The target is a uracil-DNA glycosylase-like domain-containing protein from Bacillaceae.

Target sequence: MKDDFAFDMSDISPIIFKPDYYNSYPSFVNRSNGISHFHLKTSIMSCSTCSYHEGDYTLPLNNMHASFMIVGETPYDVHFETEHGQILSHIIRQLHVDLDHIYLTSIKKSVEAVDPCHKHLSSEVIVIQPKMIVALGYGPANSLSDQIDFPGQGKTLINGSDFVVTHSLEDIIHEPSKYEELFQHMQMAFNQWQFRLQQQRSDYNYSRV

Starting minibinder sequence: MTKKERLEELKRRIAASTDPAEKARLEDEFFSMFFSANDEEMAETDEIAMDVLRKASPEGRRRVLRLGDEYLQ

Co-folded model of the target and the binder:
Amino acid sequence: MKDDFAFDMSDISPIIFKPDYYNSYPSFVNRSNGISHFHLKTSIMSCSTCSYHEGDYTLPLNNMHASFMIVGETPYDVHFETEHGQILSHIIRQLHVDLDHIYLTSIKKSVEAVDPCHKHLSSEVIVIQPKMIVALGYGPANSLSDQIDFPGQGKTLINGSDFVVTHSLEDIIHEPSKYEELFQHMQMAFNQWQFRLQQQRSDYNYSRV
Amino acid sequence: MTKKERLEELKRRIAASTDPAEKARLEDEFFSMFFSANDEEMAETDEIAMDVLRKASPEGRRRVLRLGDEYLQ
């Protein structure tokens, strides 16, 4: 029980979520429903630009109502059976986050892709409307924002999504000592996500009076 | 018969067919039924529909996109 964490959480520097007036996704109000989610998956699978269709590690199974989005570099990052994905899986289990709340994706939609396809990530953000987006490394972060200074940086995008950049899973494999920072960033992102959920619930209850 | 049971039957018929024209007709019937489902039914059958989609030809996937566009309008 007391052994779930190796370090004191009081030592974690807070992530400050500044408004991002210049680097945000467009705010589109899509009608989130099963049709739009299935159509999004179909669009990604049909894309000729990213050489998608034939690889292993395809789109992860995601809950259509998930609001905590995690964006990796490649499908390896978000498939829990891989070396990369086992790191992410371990963090999710330690944070006790229900997978039904997590949307797992990557900027490359197949392991064979040479270049990321940024349009698909934009479509995912628009359709899923996440409350929290975690970028695992500078690649995913640069797909979401033009001004990324350091891992652990946080912003609130104009569409209302909070955004945290942290280390890539590849970075952890090559420098395992960064795992504690990655965990801290994920914990702070989770805490902020929970704060937003409670804030939304309070706003709803107040407006019904 | 539930919508899930009907879609599973269509999936079996698609997999068993060796006629491309029949496959295309069955795929169109499958996705018309899938896109007409309510949210609970779609959640129950999403993985079934994804399996059919993964096995569809590029032309089949384009038909699914066009059909989905019609339902989103």
């Amino acid at each position: 029980m007391k052994d779930d964490f190796a370090f004191d959480m009081s030592d974690i520097s807070p992530i400050i979520f500044k408004p991002d007036y210049y680097n945000s996704y467009p705010s589109f109000v899509n009608r989130s429903n099963g049709i739009s989610h299935f159509h999004l998956k179909t669009s990604i699978m049909s894309c000729s630009t990213c050489s998608y269709h034939e690889g292993d590690y395809t789109l992860p199974l995601n809950n259509m109502h998930a609001s905590f989005m995690i964006v990796g570099e490649t499908p390896y990052d978000v498939h829990f059976e891989t070396e990369h994905g086992q790191i992410l899986s371990h963090i999710i289990r330690q944070l006790h986050v229900d997978l039904d709340h997590i949307y797992l994706t990557s900027i490359k939609k197949s392991v064979e892709a040479v270049d990321p396809c940024h349009k698909h990530l934009s479509s995912e953000v628009i359709v899923i409307q996440p409350k929290m987006i975690v970028a695992l490394g500078y690649g995913p972060a640069n797909s979401l924002s033009d001004q990324i200074d350091f891992p652990g940086q946080g912003k609130t995008l104009i569409n209302g999504s909070d955004f945290v950049v942290t280390h890539s899973l590849e970075d952890i494999i090559h420098e395992p000592s960064k795992y504690e920072e990655l965990f801290q960033h994920m914990q702070m992102a989770f805490n902020q996500w929970q704060f937003r959920l409670q804030q939304q619930r309070s706003d709803y209850n107040y407006s019904r009076v | 018969m539930t919508k899930k049971e009907r879609l599973e039957e269509l999936k079996r018929r698609i997999a068993a067919s060796t006629d491309p024209a029949e496959k295309a007709r069955l795929e169109d019937e499958f996705f018309s039924m899938f896109f007409s489902a309510n949210d609970e039914e779609m959640a129950e059958t999403d993985e079934i529909a994804m399996d059919v989609l993964r096995k569809a030809s590029p032309e089949g996937r384009r038909r699914v996109l066009r059909l989905g566009d019609e339902y989103l309008q």

Nothing here has been measured; every structure and every outcome is a computed prediction.

## Mutant 1: A43E

In a word, the prediction for A43E is better. In the starting design, A43 on the binder's third helix only grazes target M64. The longer glutamate reaches further along that target loop, lightly touching N62, M64 and H65, and binder D39 gains a hydrogen bond to the backbone of target G34. The benefit may come from a polar side chain suiting this loop, from the new bond nearby, or both. This mutant becomes the parent, the design on which further mutations are made and against which they are judged.

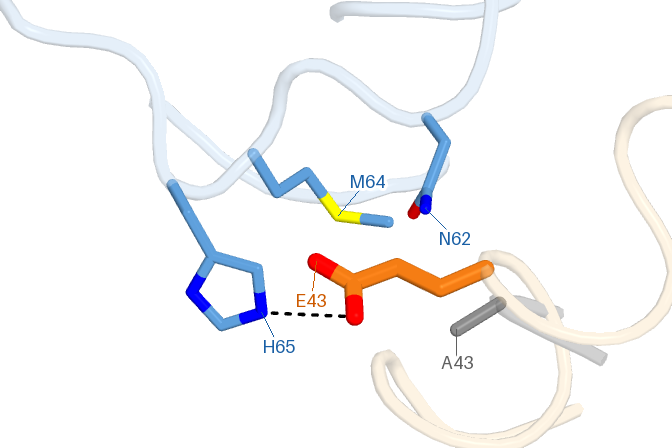
A43E beside target N62, M64 and H65, with the old side chain in gray, the new one in orange and target residues in blue. Only one of the repeated predictions is pictured each time, with dashes for its possible hydrogen bonds; the description keeps to bonds found in a majority of the models.

## Mutant 2: E43D and L72F

The E43D/L72F mutant seems, by prediction, to bind much less strongly than the parent. L72, on the binder's fourth helix, rests against target I35, S36 and H39 in the parent. The mutant cannot be placed reliably on the target, so its contacts are unknown. A rigid ring may fit poorly in the leucine's space, and aspartate has less reach than glutamate, but the effects cannot be separated here. Neither mutation is kept.

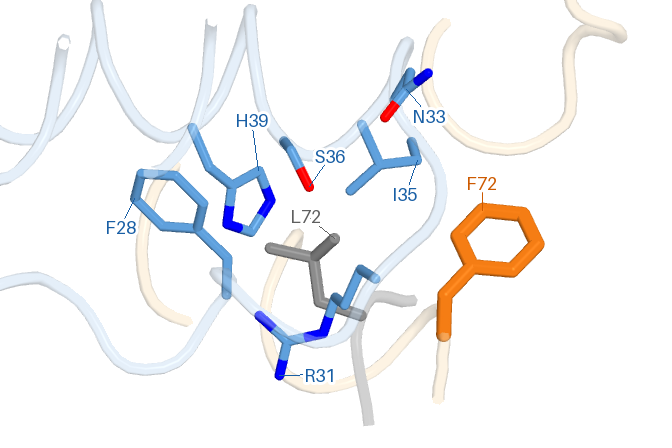
L72F with target I35, S36, H39 and their neighbors.

## Mutant 3: E47R and V64W

The pair under review is E47R and V64W, and the result is a far looser predicted binder than the parent. Binder E47, on helix 3, has no consistent partner in the parent, while V64, on helix 4, lies against target T42. No dependable bound structure emerges for the mutant. Crowding by the much larger tryptophan is plausible, although the charge reversal could also contribute. The parent stays.

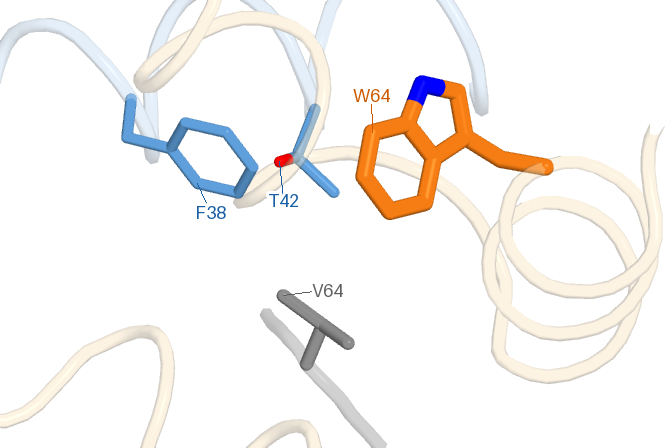
V64W near target F38 and T42, with the mutant laid onto the earlier design's pose.

## Mutant 4: A49L and L65I

For A49L with L65I, the computed verdict is a severely impaired binder. In the parent, A49 on helix 3 sits against target F38. Binder L65 on helix 4 contacts target H39, T42 and S43, and its backbone hydrogen-bonds to that histidine. The mutant's placement is too uncertain to interpret. Leucine may overfill the alanine's space, or isoleucine, which branches close to the backbone, may fit the target helix poorly. Both mutations are dropped.

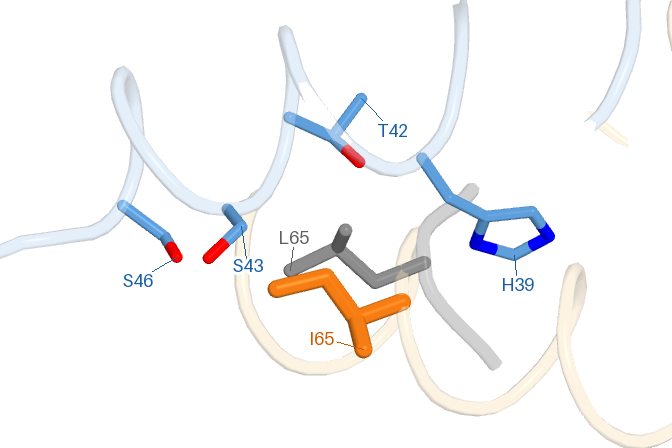
L65I with target H39, T42, S43 and S46.

## Mutant 5: E47D and L72Y

In terms of predicted binding, E47D with L72Y is a long step backward from the parent. Again there is no trustworthy complex to inspect. E47D keeps the charge at a binder position with no stable contact, whereas L72Y replaces a side chain seated against target I35, S36 and H39. Together with mutant 2, this suggests that aromatic rings suit binder position 72 poorly, though neither ring is tested alone. The parent is unchanged.

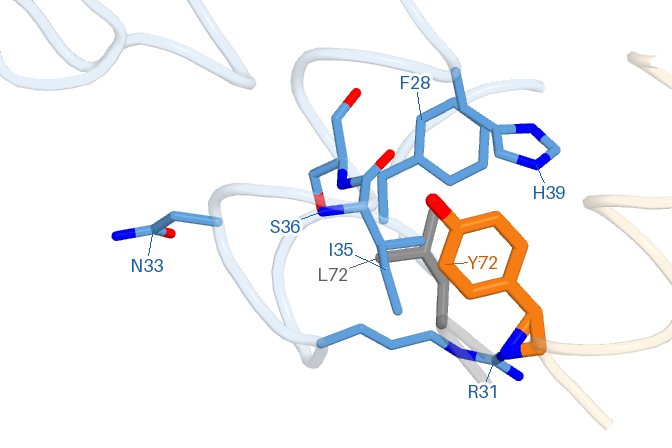
L72Y with target I35, S36, H39 and surrounding residues.

## Mutant 6: G68L

G68L in the binder is expected to lower affinity for the target. The glycine, on helix 4, only brushes target I35 and H39, while leucine packs against both and against F38. Elsewhere, however, binder D39 loses its hydrogen bond to target G34, binder V64 leaves target T42, and the binder L65 backbone loses its bond to target H39. Glycine probably allows a close approach that a bulky side chain disturbs, so local packing is gained at the neighbors' expense. G68 stays.

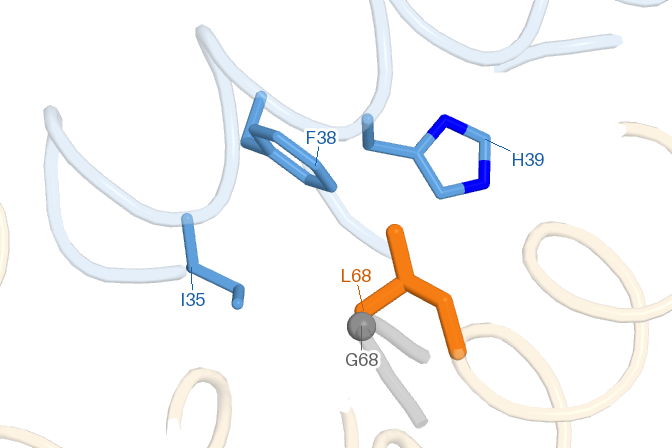
G68L with target I35, F38 and H39.

## Mutant 7: L65S

Summed up briefly, the prediction for L65S is far worse. The leucine's packing against target H39, T42 and S43 gives way to glancing contacts with those residues and S46, and the backbone hydrogen bond to H39 disappears. Binder R61 gains packing against target M45, without making up the difference. Serine is probably too small and polar to cover this face of the target helix. As a lone mutation, this is direct evidence that L65 matters, and the parent retains it.

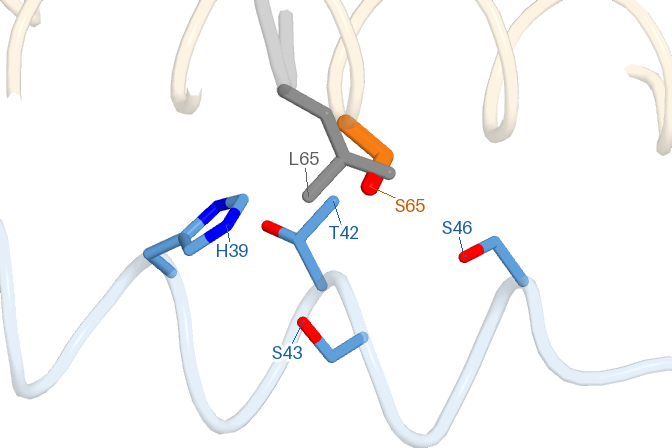
L65S with target H39, T42, S43 and S46.

## Mutant 8: E43D and L53V

As modelled, the E43D/L53V mutant seems to bind about as strongly as the parent. Aspartate gives up the glutamate's light contacts with the target loop. Further along binder helix 3, L53 spans target F38, T42 and M45, whereas valine reaches only F38. Binder D39 loses its bond to target G34 and binder V64 leaves target T42, while binder R61 gains packing against target S46.

The contacts do not explain why these losses cost so little. The tolerance of E43D here does hint that L72F is the larger problem in mutant 2. Neither E43D nor L53V is carried forward.

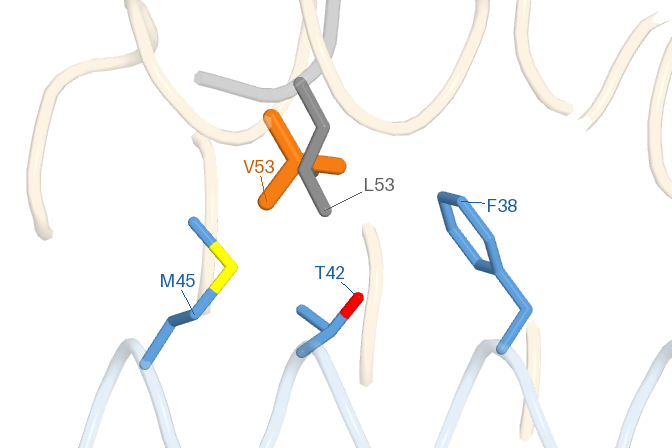
L53V with target F38, T42 and M45.

## Mutant 9: E43N and R61W

Here it is E43N with R61W that is evaluated, and the predicted binding is much looser than the parent's. In the parent, E43 lightly touches the target loop, and R61 on helix 4 skims target T42, M45 and S46. The mutant has no reliable docked arrangement. Each mutation removes a charge, and tryptophan adds rigid bulk, but such faint original contacts do not account for so large a drop. The parent stands.

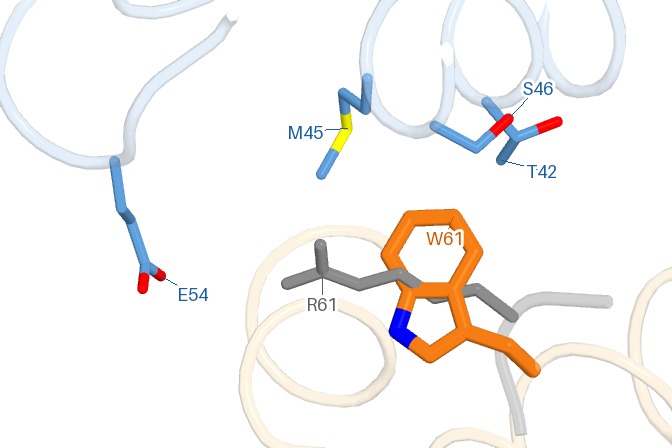
R61W with target T42, M45, S46 and E54.

## Mutant 10: D39Q

The predicted verdict on D39Q is an impaired binder. D39, on binder helix 3, hydrogen-bonds to the backbone of target G34 and packs against target M64. Glutamine does neither and settles against target N33. The short carboxylate appears well placed to accept a backbone hydrogen bond, a geometry that the longer, neutral amide may not reproduce. D39 is retained.

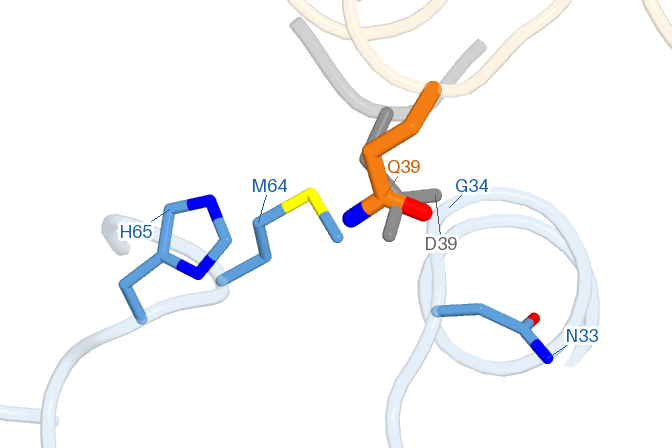
D39Q with target N33, G34, M64 and H65.

## Mutant 11: V64Y and L65W

For computed binding, V64Y with L65W is a major step back from the parent. These neighbors on binder helix 4 both contact target T42 in the parent, with L65 also covering target H39 and S43. How the mutant would sit is unresolved. Adjacent large aromatics may be too bulky for this close meeting of helices, but neither can be blamed individually. Both are discarded.

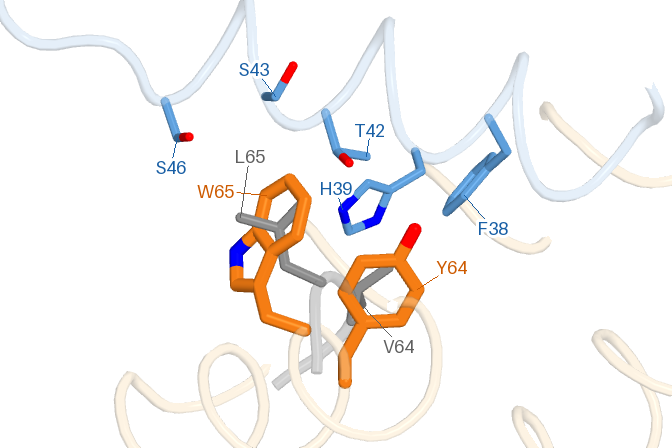
L65W and V64Y with target F38, H39, T42, S43 and S46.

## Mutant 12: G68R

G68R in the binder is expected to lower affinity sharply. Where glycine makes little contact, arginine packs against target F38 and H39 and hydrogen-bonds to target T42. Binder E47 also gains a salt bridge to target K41, and binder M50 reaches target T42. Yet binder F31, A49 and L53 all lose their packing against target F38.

The new polar contacts apparently cannot replace the hydrophobic enclosure of that ring. As with G68L, a large side chain here makes contacts of its own while displacing others. The parent keeps its glycine.

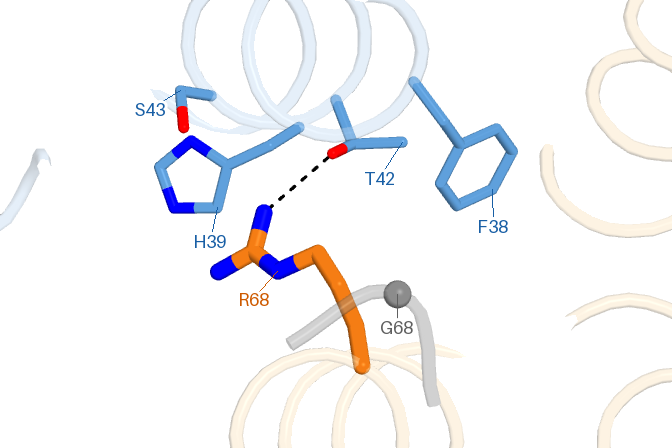
G68R with target F38, H39, T42 and S43.

## Mutant 13: A49L and L65T

In short, A49L with L65T is predicted to be far worse. No credible bound arrangement shows what becomes of binder A49's contact with target F38, or of binder L65's contacts with target H39, T42 and S43. Threonine is small and polar like serine and branches like isoleucine, so it may share the drawbacks of both. A49L again accompanies a change at position 65, leaving its own effect unknown. Neither is kept.

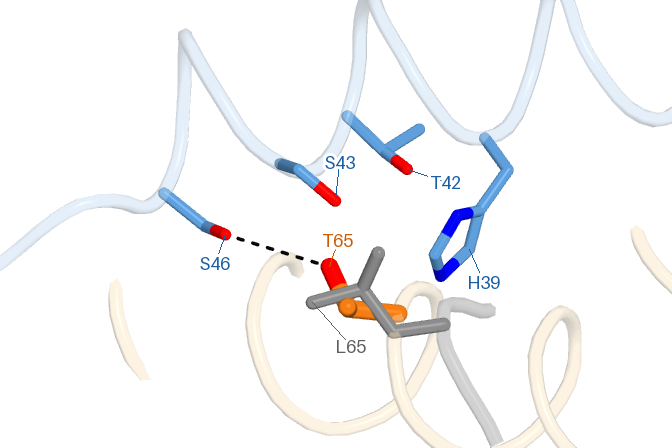
L65T with target H39, T42, S43 and S46.

## Mutant 14: D46M and L53F

The D46M/L53F mutant seems, in the prediction, to bind more strongly than the parent. Both mutations lie on binder helix 3. Methionine trades the aspartate's salt bridge with target K41 for packing against target G34, H37, F38 and L61. Phenylalanine keeps the leucine's contacts with target T42 and M45 but leaves F38.

The surroundings adjust too. Binder M50 gains target T42, binder V64 moves from target T42 to F38, and binder L65 loses its packing and backbone bond with target H39. Broader packing along helix 3 may outweigh these losses, although the credit cannot be divided between the mutations. This mutant becomes the parent.

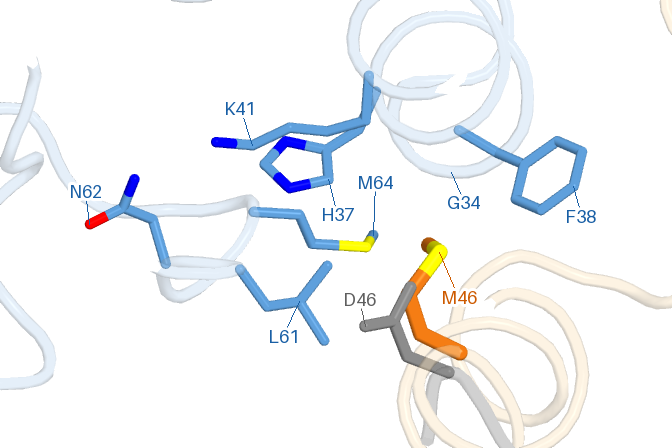
D46M with target G34, H37, F38, K41, L61 and nearby loop residues.

## Mutant 15: E47Y

The mutation evaluated is E47Y, and the result is predicted to bind about as tightly as the parent. In the current parent, E47 packs against target L61. Tyrosine only grazes that residue, and binder M50 loses contact with target T42. The ring seems to find no useful pocket, consistent with a position at the edge of the interface. E47 stays.

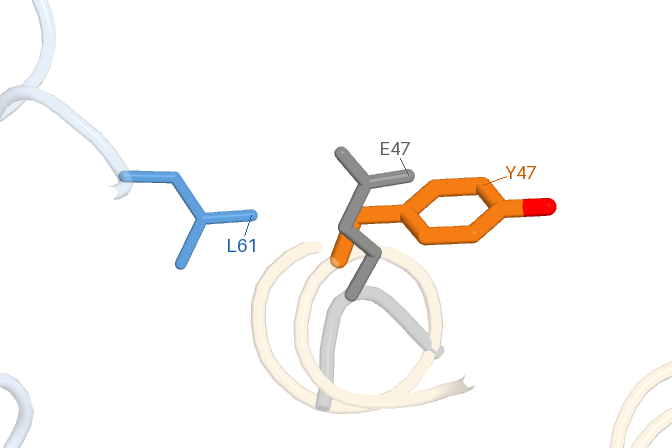
E47Y beside target L61.

## Mutant 16: M50E and L72R

On M50E with L72R, the modelled verdict is a badly impaired binder. M50, on binder helix 3, packs across target F38, K41, T42 and M45, and glutamate replaces all of this with a salt bridge to K41. Arginine at binder position 72 keeps the leucine's contacts with target I35 and H39, adds target F28 and hydrogen-bonds to the backbone of target S27.

Binder F53 gains target F38, but binder D39 loses its bond to target G34, binder M46 leaves target L61, and binder L65 leaves target T42. Placing a charge in the hydrophobic center is a likely cost, though the arginine may share responsibility. Neither mutation is adopted.

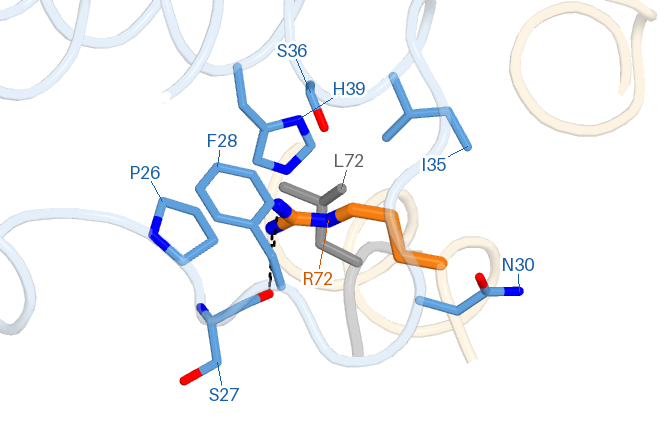
L72R with target S27, F28, I35, H39 and their neighbors.

## Mutant 17: F34L and M46R

In terms of predicted binding, F34L with M46R is an improvement over the parent. On binder helix 2, leucine preserves the phenylalanine's contact with target F38. Arginine at binder position 46 gives up the methionine's contacts with target G34, H37 and F38 and engages the target loop, packing against L61 and M64 and hydrogen-bonding to the backbones of L61 and N62. Its long chain and donor-rich tip are well suited to exposed carbonyls.

Binder D39 also gains target N33, while binder E47, V64 and L72 lose target L61, F38 and I35, respectively. The loop bonds are a plausible source of the gain, but F34L may contribute. Both mutations are kept.

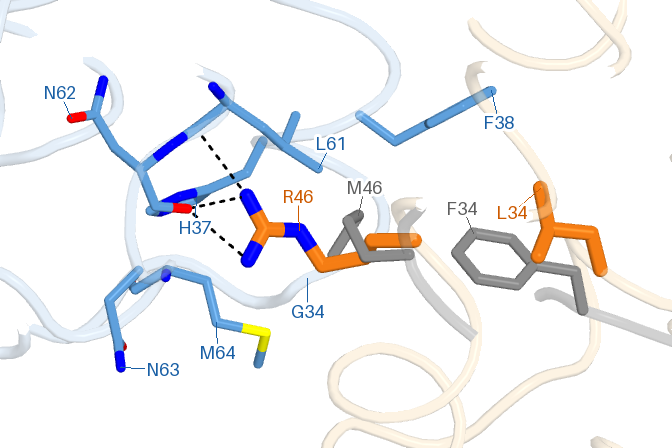
M46R and F34L with target G34, H37, F38 and the loop from L61 to M64.

## The resulting design

Mutant 17 is the best design overall and is predicted to bind far better than the start. It carries F34L, A43E, L53F and D46R, the last reached by way of methionine.

Final sequence: MTKKERLEELKRRIAASTDPAEKARLEDEFFSMLFSANDEEMEETREIAMDVFRKASPEGRRRVLRLGDEYLQ

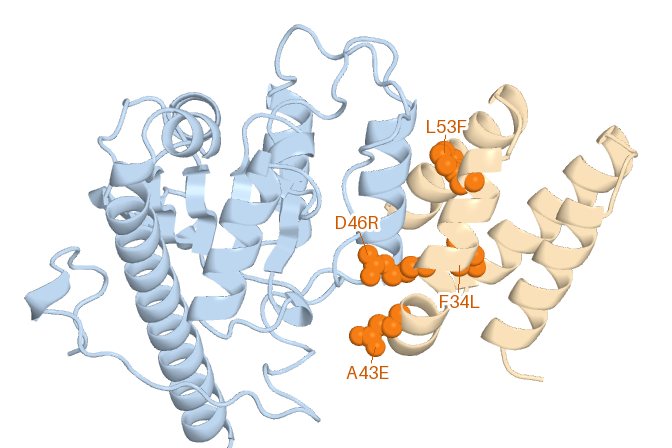
The whole final complex, with the target in pale blue, the binder in pale orange and side chains that differ from the start as orange spheres.

## What this target wants

The predictions favor hydrophobic coverage of the target helix bearing I35, F38, T42 and M45. Binder F31, L34, F35, M42, A49 and M50 surround target F38, and binder F35, M42 and Y71 cover target I35. Binder M50 and F53 lie across target T42 and M45, while binder L65 covers target T42 and S43. Leucine is favored at position 65, where every mutant carrying a replacement fares much worse, though only serine is tested alone.

Around this core, the predictions favor polar side chains with suitable reach: aspartate at binder position 39 for the target G34 backbone, arginine at 46 for the target L61 and N62 backbones, and glutamate at 43, which hydrogen-bonds to target H65 in the final complex. There, binder R54 and R61 also form salt bridges with target E54, and binder D69 hydrogen-bonds to target H39.

The predictions disfavor bulk at binder position 68 and glutamine at 39. Less certainly, because the evidence comes from paired mutations, they disfavor aromatics at binder positions 61, 64 and 72, and charges at 50 and 72. A new contact is not a predicted gain in itself, and is best judged by what happens to the packing and backbone hydrogen bonds around it.